Mutations in a nanobody modelled against a Bacillus Rieske domain-containing protein

The starting design was a 117-residue nanobody that sat against helices, strands and a loop of a Rieske domain-containing protein from Bacillus. All structures and binding outcomes described here were computed, and none was measured.

Target sequence: MNRQDFFKEMRKGLFSTIRTVSEPFVDEEIEKLEKTADSMLGIRWMFVCQMDTEFSKVNEYFINGKPIYIIHANGNMRALSGICPSCSNLLNLSNLLLTCKCFNCSKDYNFQTESGNLAFEELPILLKSGGYYIGLKR

Starting nanobody: QVQLQESGGGLVQAGGSLRLSCAASGSLGILALLGWYRQAPGKQRELVAVILTSITGDADSVKGRFTISRDNAKNTVYLQMDSLRPEDTAVYYCNAINLIEDFRSYWGQGTQVTVSS

In silico complex, binder last:
């Protein structure tokens, strides 16, 4: 089995088992990505939470004073900036309604219906041996 | 398996512009690390621009002249090259690394860019 076939055939549960056996290999690729992010993208990786965190569909964190949304749905993880990309105002999240608004731009998004006219700045998210990290531009 | 195909290369006069495209045959994940590399004759391959989600960077050798972008709906990565110089003459390669499923690196076959004086 070559390296590409090995990773292609993994499922998340099966990946966890195989990853334990091949963890140094995965960590090497993560190091290469961090080097690229540092040298070319100007990204700093910031710790968000531990691997065993129980996520709601939308989760809010504050990292270096910046609001960050972690979206967990259908086995997928995304990280979004809680700052409007158009006007730089703080977005207003309702965890009860699963909606987000920029009151300055009068734009909104509904995370349940996955619809709306509010665009988000998407942030890199990476699972490392210490937990989840997001990439922030320095 | 994702296959990458570059296009948009060609001959251009110094000071001119070109836009390279890199089409993927399969879905590139949101967390794919996408890059443009170039290789001039007798030189090592050089990373010139990179994008991860919405965050972009360019190499000092092309600082402010090249802009990488992506269109997720079209599974396509672009390199807008402005203020081209003869030193930008090279074969340009698209690269993608899938960060979620397999950490596999995918490369295109390259497209030639030639900048004349």
């Amino acid at each position: 089995m070559n390296r590409q076939d090995f990773f292609k055939e993994m499922r998340k549960g099966l990946f966890s088992t195989i990853r334990t056996v091949s963890e140094p290999f995965v960590d090497e690729e993560i190091e290469k990505l961090e080097k690229t992010a540092d040298s070319m993208l100007g990204i700093r990786w910031m710790f968000v939470c531990q691997m065993d965190t129980e996520f709601s569909k939308v989760n809010e964190y504050f990292i270096n004073g910046k609001p960050i949304y972690i979206i967990h749905a259908n086995g997928n993880m995304r990280a979004l900036s809680g700052i409007c990309p158009s006007c730089s105002n703080l977005l207003n999240l309702s965890n009860l309604l699963l909606t987000c608004k920029c009151f300055n731009c009068s734009k909104d998004y509904n995370f349940q219906t996955e619809s709306g006219n509010l665009a988000f700045e998407e942030l890199p998210i990476l699972l490392k041996s210490g937990g989840y990290y997001i990439g922030l531009k320095r | 398996q994702v296959q990458l195909q570059e296009s948009g290369g060609g001959l251009v006069q110094a000071g001119g512009s070109l836009r390279l495209s890199c089409a993927a045959s399969g879905s590139l994940g949101i967390l794919a690390l996408l890059g443009w590399y170039r290789q001039a004759p007798g030189k090592q391959r050089e990373l010139v621009a990179v994008i991860l989600t919405s965050i972009t960077g360019d190499a000092d050798s092309v600082k402010g002249r090249f802009t990488i972008s992506r269109d997720n709906a079209k599974n396509t990565v672009y390199l807008q090259m402005d203020s081209l110089r003869p030193e930008d003459t090279a074969v340009y390669y698209c690269n993608a690394i899938n960060l979620i499923e397999d950490f596999r690196s995918y490369w295109g076959q390259g497209t030639q860019v030639t900048v004349s004086s």

Numbering runs sequentially along each chain, not by an antibody scheme. The binder's CDR2 packed against target Met40, Leu41, Ile43, Trp45 and the Glu122–Pro124 loop, with binder Thr53 and Ser54 hydrogen-bonded to the backbone of target Glu122. CDR1 reached target Leu33, Glu122 and Ile125, while CDR3 lay against target Glu29, Ile30 and Leu33.

The p.Ser105Glu mutant was a far poorer predicted binder than the starting design. This CDR3 serine had made no steady target contact, and the mutant had no reliable pose, so the contacts left the loss unexplained.

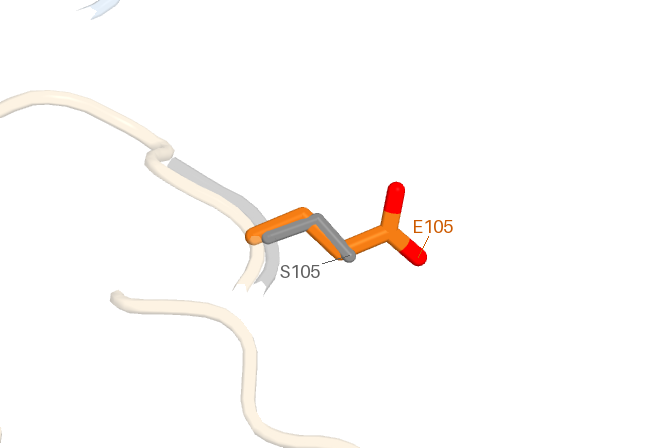
Close-up of p.Ser105Glu laid onto the earlier pose, with the old side chain gray, the new one orange and no target residue (blue in other close-ups) near enough to draw. These views use one predicted model apiece and draw its polar contacts as dashes; the discussion ignores those that don't recur across predictions.

With p.Arg104Ile, the nanobody was predicted to bind worse. Arg104, in CDR3, had sat near the like-charged target Lys8. Removing its charge might have eased repulsion, but the mutant could not be placed with confidence.

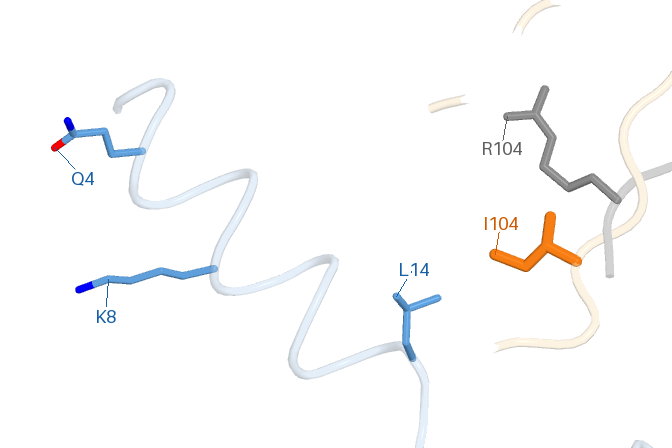
Close-up of p.Arg104Ile with target Gln4, Lys8 and Leu14.

At the same position, p.Arg104Tyr made binding much less likely, by the model. The aromatic replacement also left the pose uncertain, suggesting that arginine contributed something its contacts did not reveal.

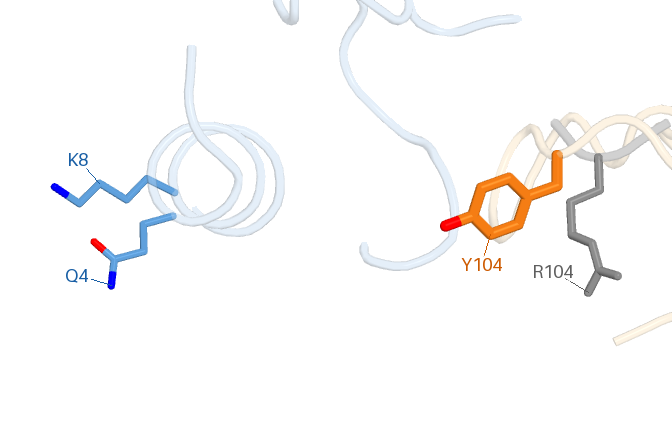
Close-up of p.Arg104Tyr with target Gln4 and Lys8.

The modelled interface deteriorated with p.Ser54Arg. The CDR2 serine had hydrogen-bonded to the backbone of target Glu122, whereas the mutant found no dependable pose. A long arginine may have fitted poorly so close to the target's main chain.

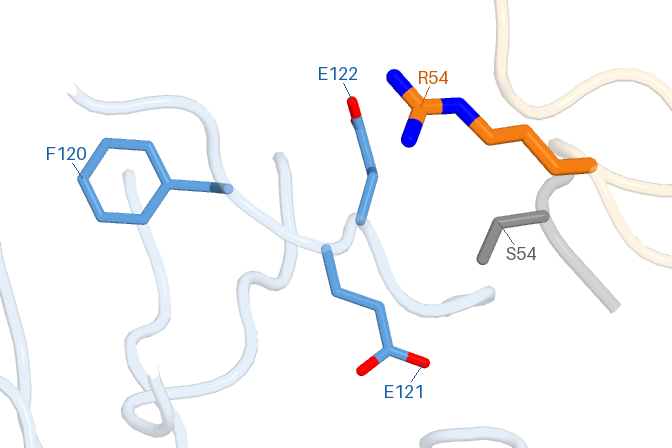
Close-up of p.Ser54Arg with target Phe120, Glu121 and Glu122.

The p.Leu52Val mutant was predicted to bind better and became the running best. In CDR2, leucine had packed against target Leu41, Trp45 and Pro124, and valine kept only Pro124. The pose shifted, losing the hydrogen bonds to target Glu122 and the contact between binder Leu99 and target Leu33. In exchange, binder Leu99 formed a backbone-to-backbone hydrogen bond with target Leu127, while binder Ile55 and Ile100 reached target Lys137 and Ile125, respectively. The shorter side chain probably allowed this reseating.

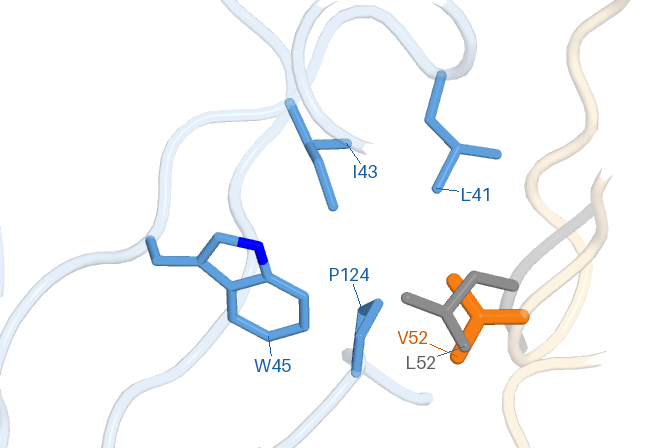
Close-up of p.Leu52Val with target Leu41, Ile43, Trp45 and Pro124.

Combining p.Ile30Leu and p.Ile51Phe gave a much poorer predicted binder than the running best. Binder Ile30 (CDR1) had rested on target Glu122, and binder Ile51 (CDR2) had only grazed target Leu41. No reliable pose emerged, and the two effects could not be separated.

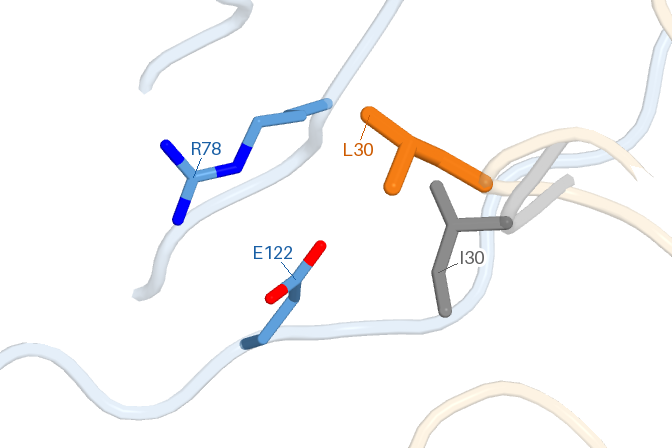
Close-up of p.Ile30Leu with target Arg78 and Glu122.

The modelled interface improved greatly with p.Leu31Asn, which was carried forward. This CDR1 leucine had packed against target Ile125. Asparagine kept that contact and added a hydrogen bond to the same residue's backbone, suggesting that its amide satisfied a main-chain group that leucine could only cover. Binder Val50 gained target Thr36 and binder Leu99 regained target Leu33, although CDR3 lost packing against target Leu126, Leu127 and Tyr132.

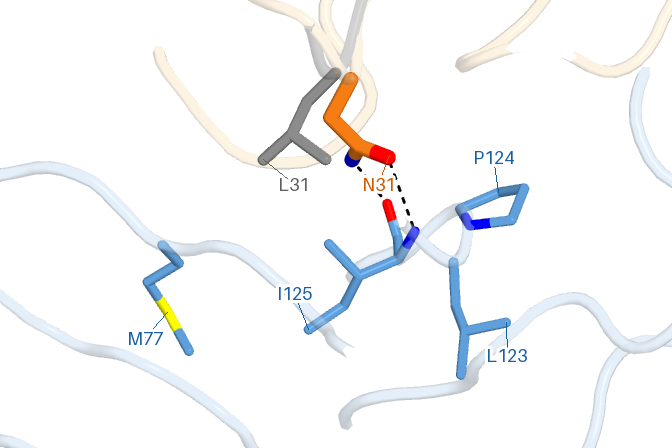
Close-up of p.Leu31Asn with target Met77, Leu123, Pro124 and Ile125.

A mutant carrying p.Leu33Ile and p.Thr53Leu was more likely to bind, by the model, and became the running best. Binder residue 33 left target Leu33 and only brushed target Glu34 and Ala37. Binder Leu53 covered target Glu122, Leu123 and Pro124 as threonine had, but with a larger nonpolar surface. The pose moved, bringing framework Tyr37 and Leu47 onto target Leu33 and Thr36, respectively, and binder Ile30 from target Glu122 to Arg78. Binder Asn31 no longer packed on target Ile125. Neither mutation could be credited alone.

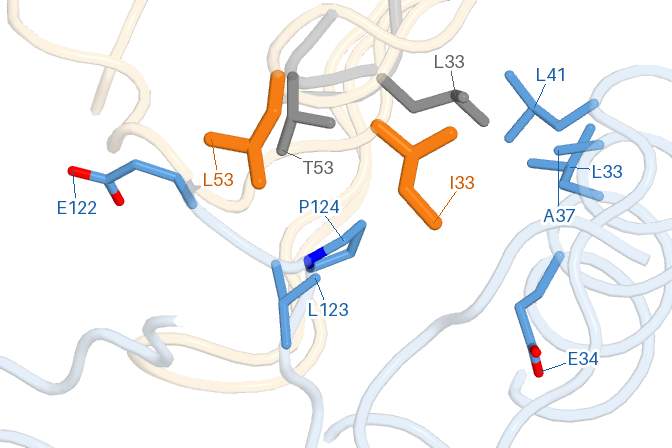
Close-up of p.Thr53Leu and p.Leu33Ile with target Leu33, Glu34, Ala37, Leu41 and Glu122–Pro124.

The p.Asn31Asp mutant was predicted to bind far worse. In the running best, Asn31 hydrogen-bonded to the backbone of target Met77. Aspartate merely packed against target Ile125, and binder Ile100 lost target Met77, Leu126 and Tyr132. Aspartate resembles asparagine in shape but cannot ordinarily donate a side-chain hydrogen bond, so this site probably needed a neutral donor.

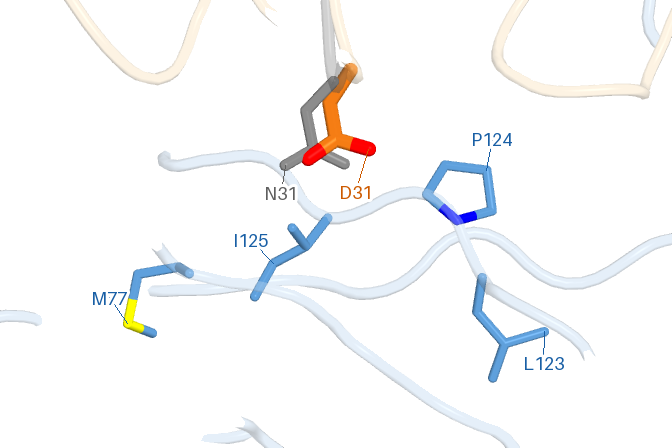
Close-up of p.Asn31Asp with target Met77, Leu123, Pro124 and Ile125.

Together, p.Ile55Val and p.Leu99Val produced a poorer predicted binder. Binder residue 55 kept target Leu41 but lost Ile43, Pro124 and Lys137. Binder residue 99 kept target Leu126 and the backbone bond to Leu127 but lost target Ile30 and Glu34, and the pose shifted. The valines seemed too short to reach these surfaces, though their separate costs were unknown.

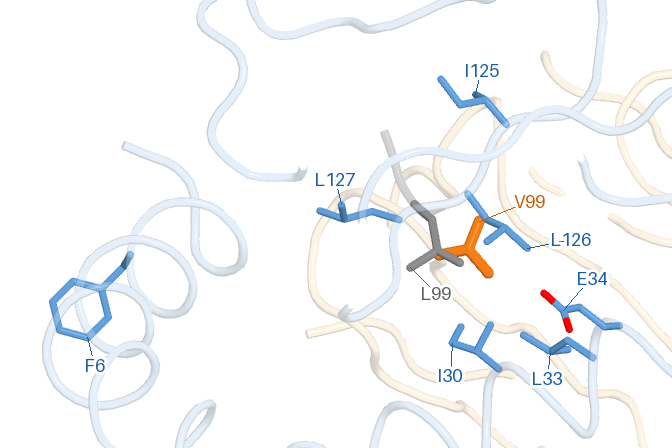
Close-up of p.Leu99Val with target Phe6, Ile30, Leu33, Glu34 and Ile125–Leu127.

With p.Asp58Leu and p.Ile100Leu, the modelled interface improved, and both mutations were kept. Binder residue 58 (CDR2) lost its charge but made only glancing contact with target Met40 before and after. Binder Leu100 retained target Met77, Leu126 and Tyr132 without isoleucine's contact to Ile125, and binder Asn31 lost its bond to target Met77. These contacts did not explain the gain or assign it to either mutation.

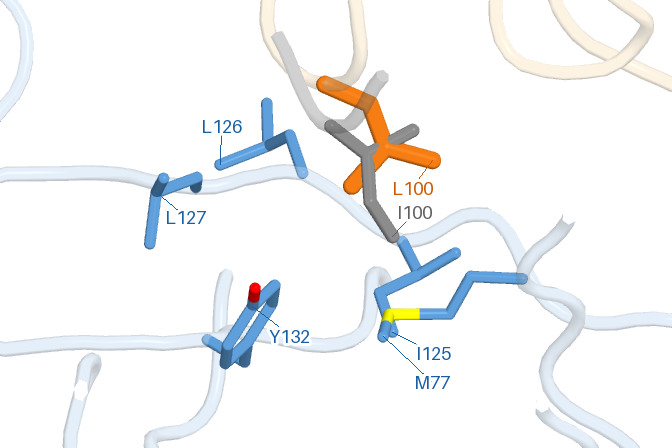
Close-up of p.Ile100Leu with target Met77, Ile125–Leu127 and Tyr132.

Pairing p.Phe103Gly with p.Ser105Glu made binding less likely, by the model. These CDR3 residues had packed against target Leu127 and Ile30, respectively, and neither replacement held a steady contact. Binder Tyr37 also left target Leu33, and new packing by binder Leu99 and Leu100 apparently did not compensate. Glutamate at 105 had been unfavorable alone in the starting design, but its share here was unresolved.

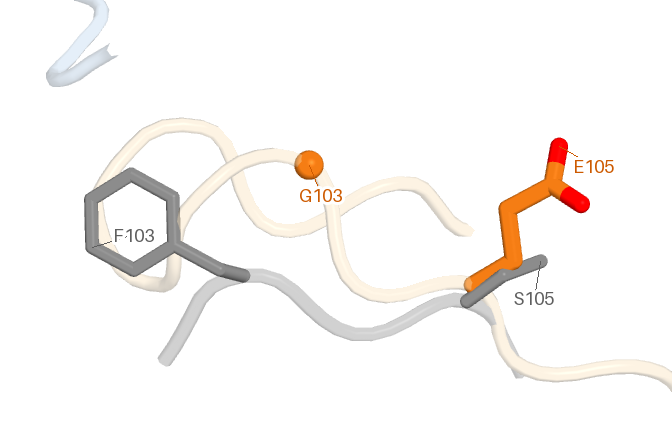
Close-up of p.Phe103Gly and p.Ser105Glu, with the old binder laid onto the new pose and no target residue near enough to draw.

The modelled interface deteriorated sharply with p.Gly57Val. This CDR2 glycine had lightly touched target Met40 and Leu41, and the mutant could not be reliably placed. Valine may have crowded the helix or restricted the binder's backbone.

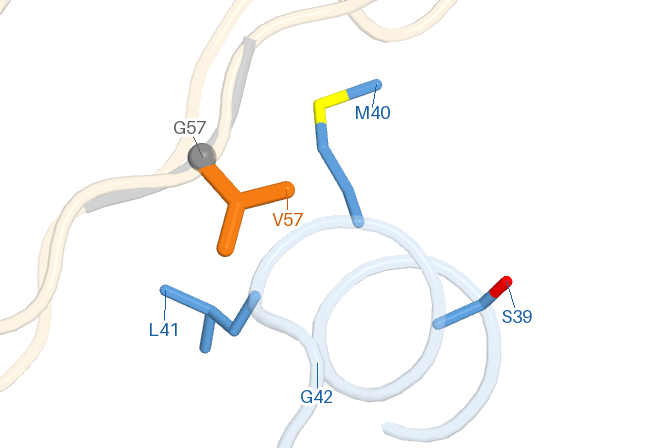
Close-up of p.Gly57Val laid onto the earlier pose, with target Ser39, Met40, Leu41 and Gly42.

The mutant with p.Leu53Asn and p.Leu100Ile was predicted to bind worse. Binder Asn53 kept target Glu122 and Pro124 but lost Leu123. Binder Ile100 regained target Ile125, and the hydrogen bond from binder Asn31 switched from the backbone of target Ile125 to that of Met77. Reduced nonpolar cover of the loop was a plausible cause, but the reversion at 100 could also have contributed.

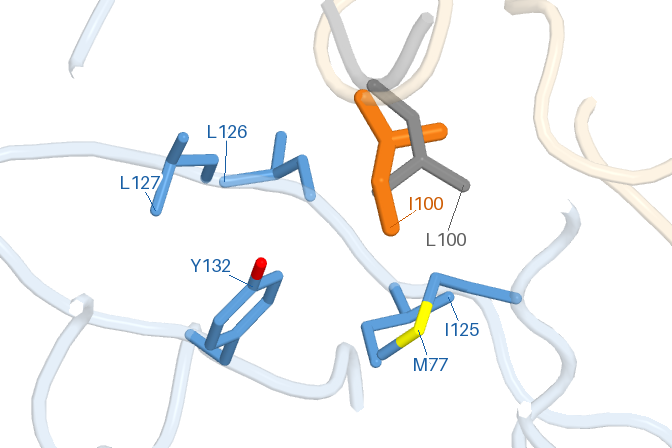
Close-up of p.Leu100Ile with target Met77, Ile125–Leu127 and Tyr132.

A poorer predicted binder resulted from p.Ile33Glu with p.Ile97Val. Binder residue 33 traded light contact with the target helix for a negative charge near target Asp38, while the shorter binder Val97 (CDR3) lost target Leu33. The pose shifted, and binder Leu99 left target Ile30 and Glu34. Repulsion, lost packing or both could have been responsible.

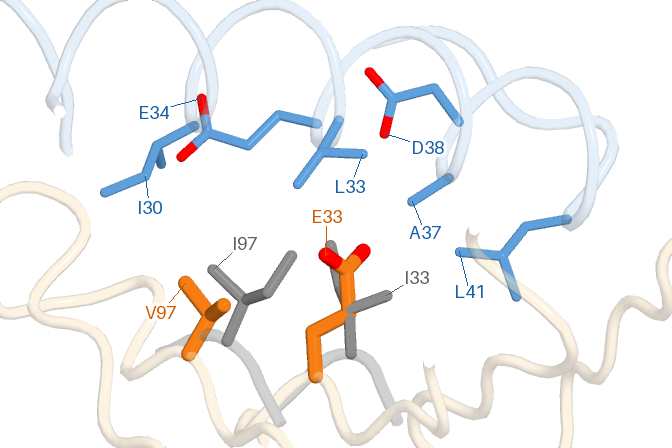
Close-up of p.Ile33Glu and p.Ile97Val with target Ile30, Leu33, Glu34, Ala37, Asp38 and Leu41.

The best design overall carried p.Leu31Asn, p.Leu33Ile, p.Leu52Val, p.Thr53Leu, p.Asp58Leu and p.Ile100Leu. It was predicted to bind far better than the starting design, with a confidently modelled interface.

Best design: QVQLQESGGGLVQAGGSLRLSCAASGSLGINAILGWYRQAPGKQRELVAVIVLSITGLADSVKGRFTISRDNAKNTVYLQMDSLRPEDTAVYYCNAINLLEDFRSYWGQGTQVTVSS

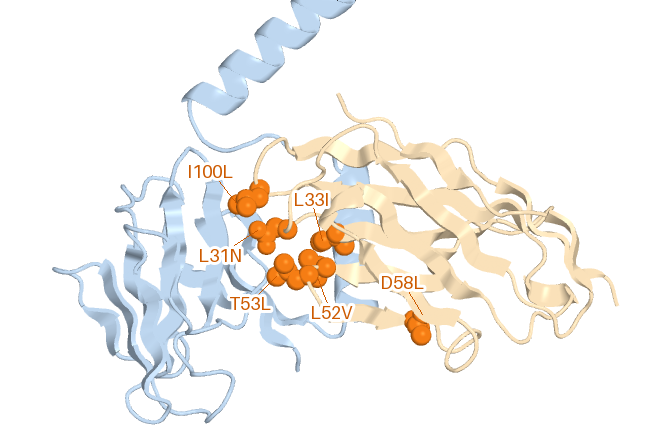
The whole final complex, with the target pale blue, the binder pale orange and the side chains that differ from the start as orange spheres.

The predictions favored a largely hydrophobic interface anchored by hydrogen bonds to the target's backbone. The clearest preferences were for a neutral amide at binder position 31, beside target Ile125, and a compact valine at 52, against target Leu41 and Pro124. Binder Leu99 packed on target Val26, Ile30, Glu34 and Leu126 while pairing its backbone with that of target Leu127. Paired mutations gave weaker support for full-length aliphatic side chains at binder positions 53, 55, 97, 99 and 100, and for phenylalanine at 103. Binder Tyr37, Leu47, Val50 and Trp107 helped cover the target's helical face from Leu33 to Leu41. The predictions disfavored acidic residues at binder positions 31 and 105, and possibly 33, as well as arginine at 54, valine in place of Gly57, and isoleucine or tyrosine in place of Arg104.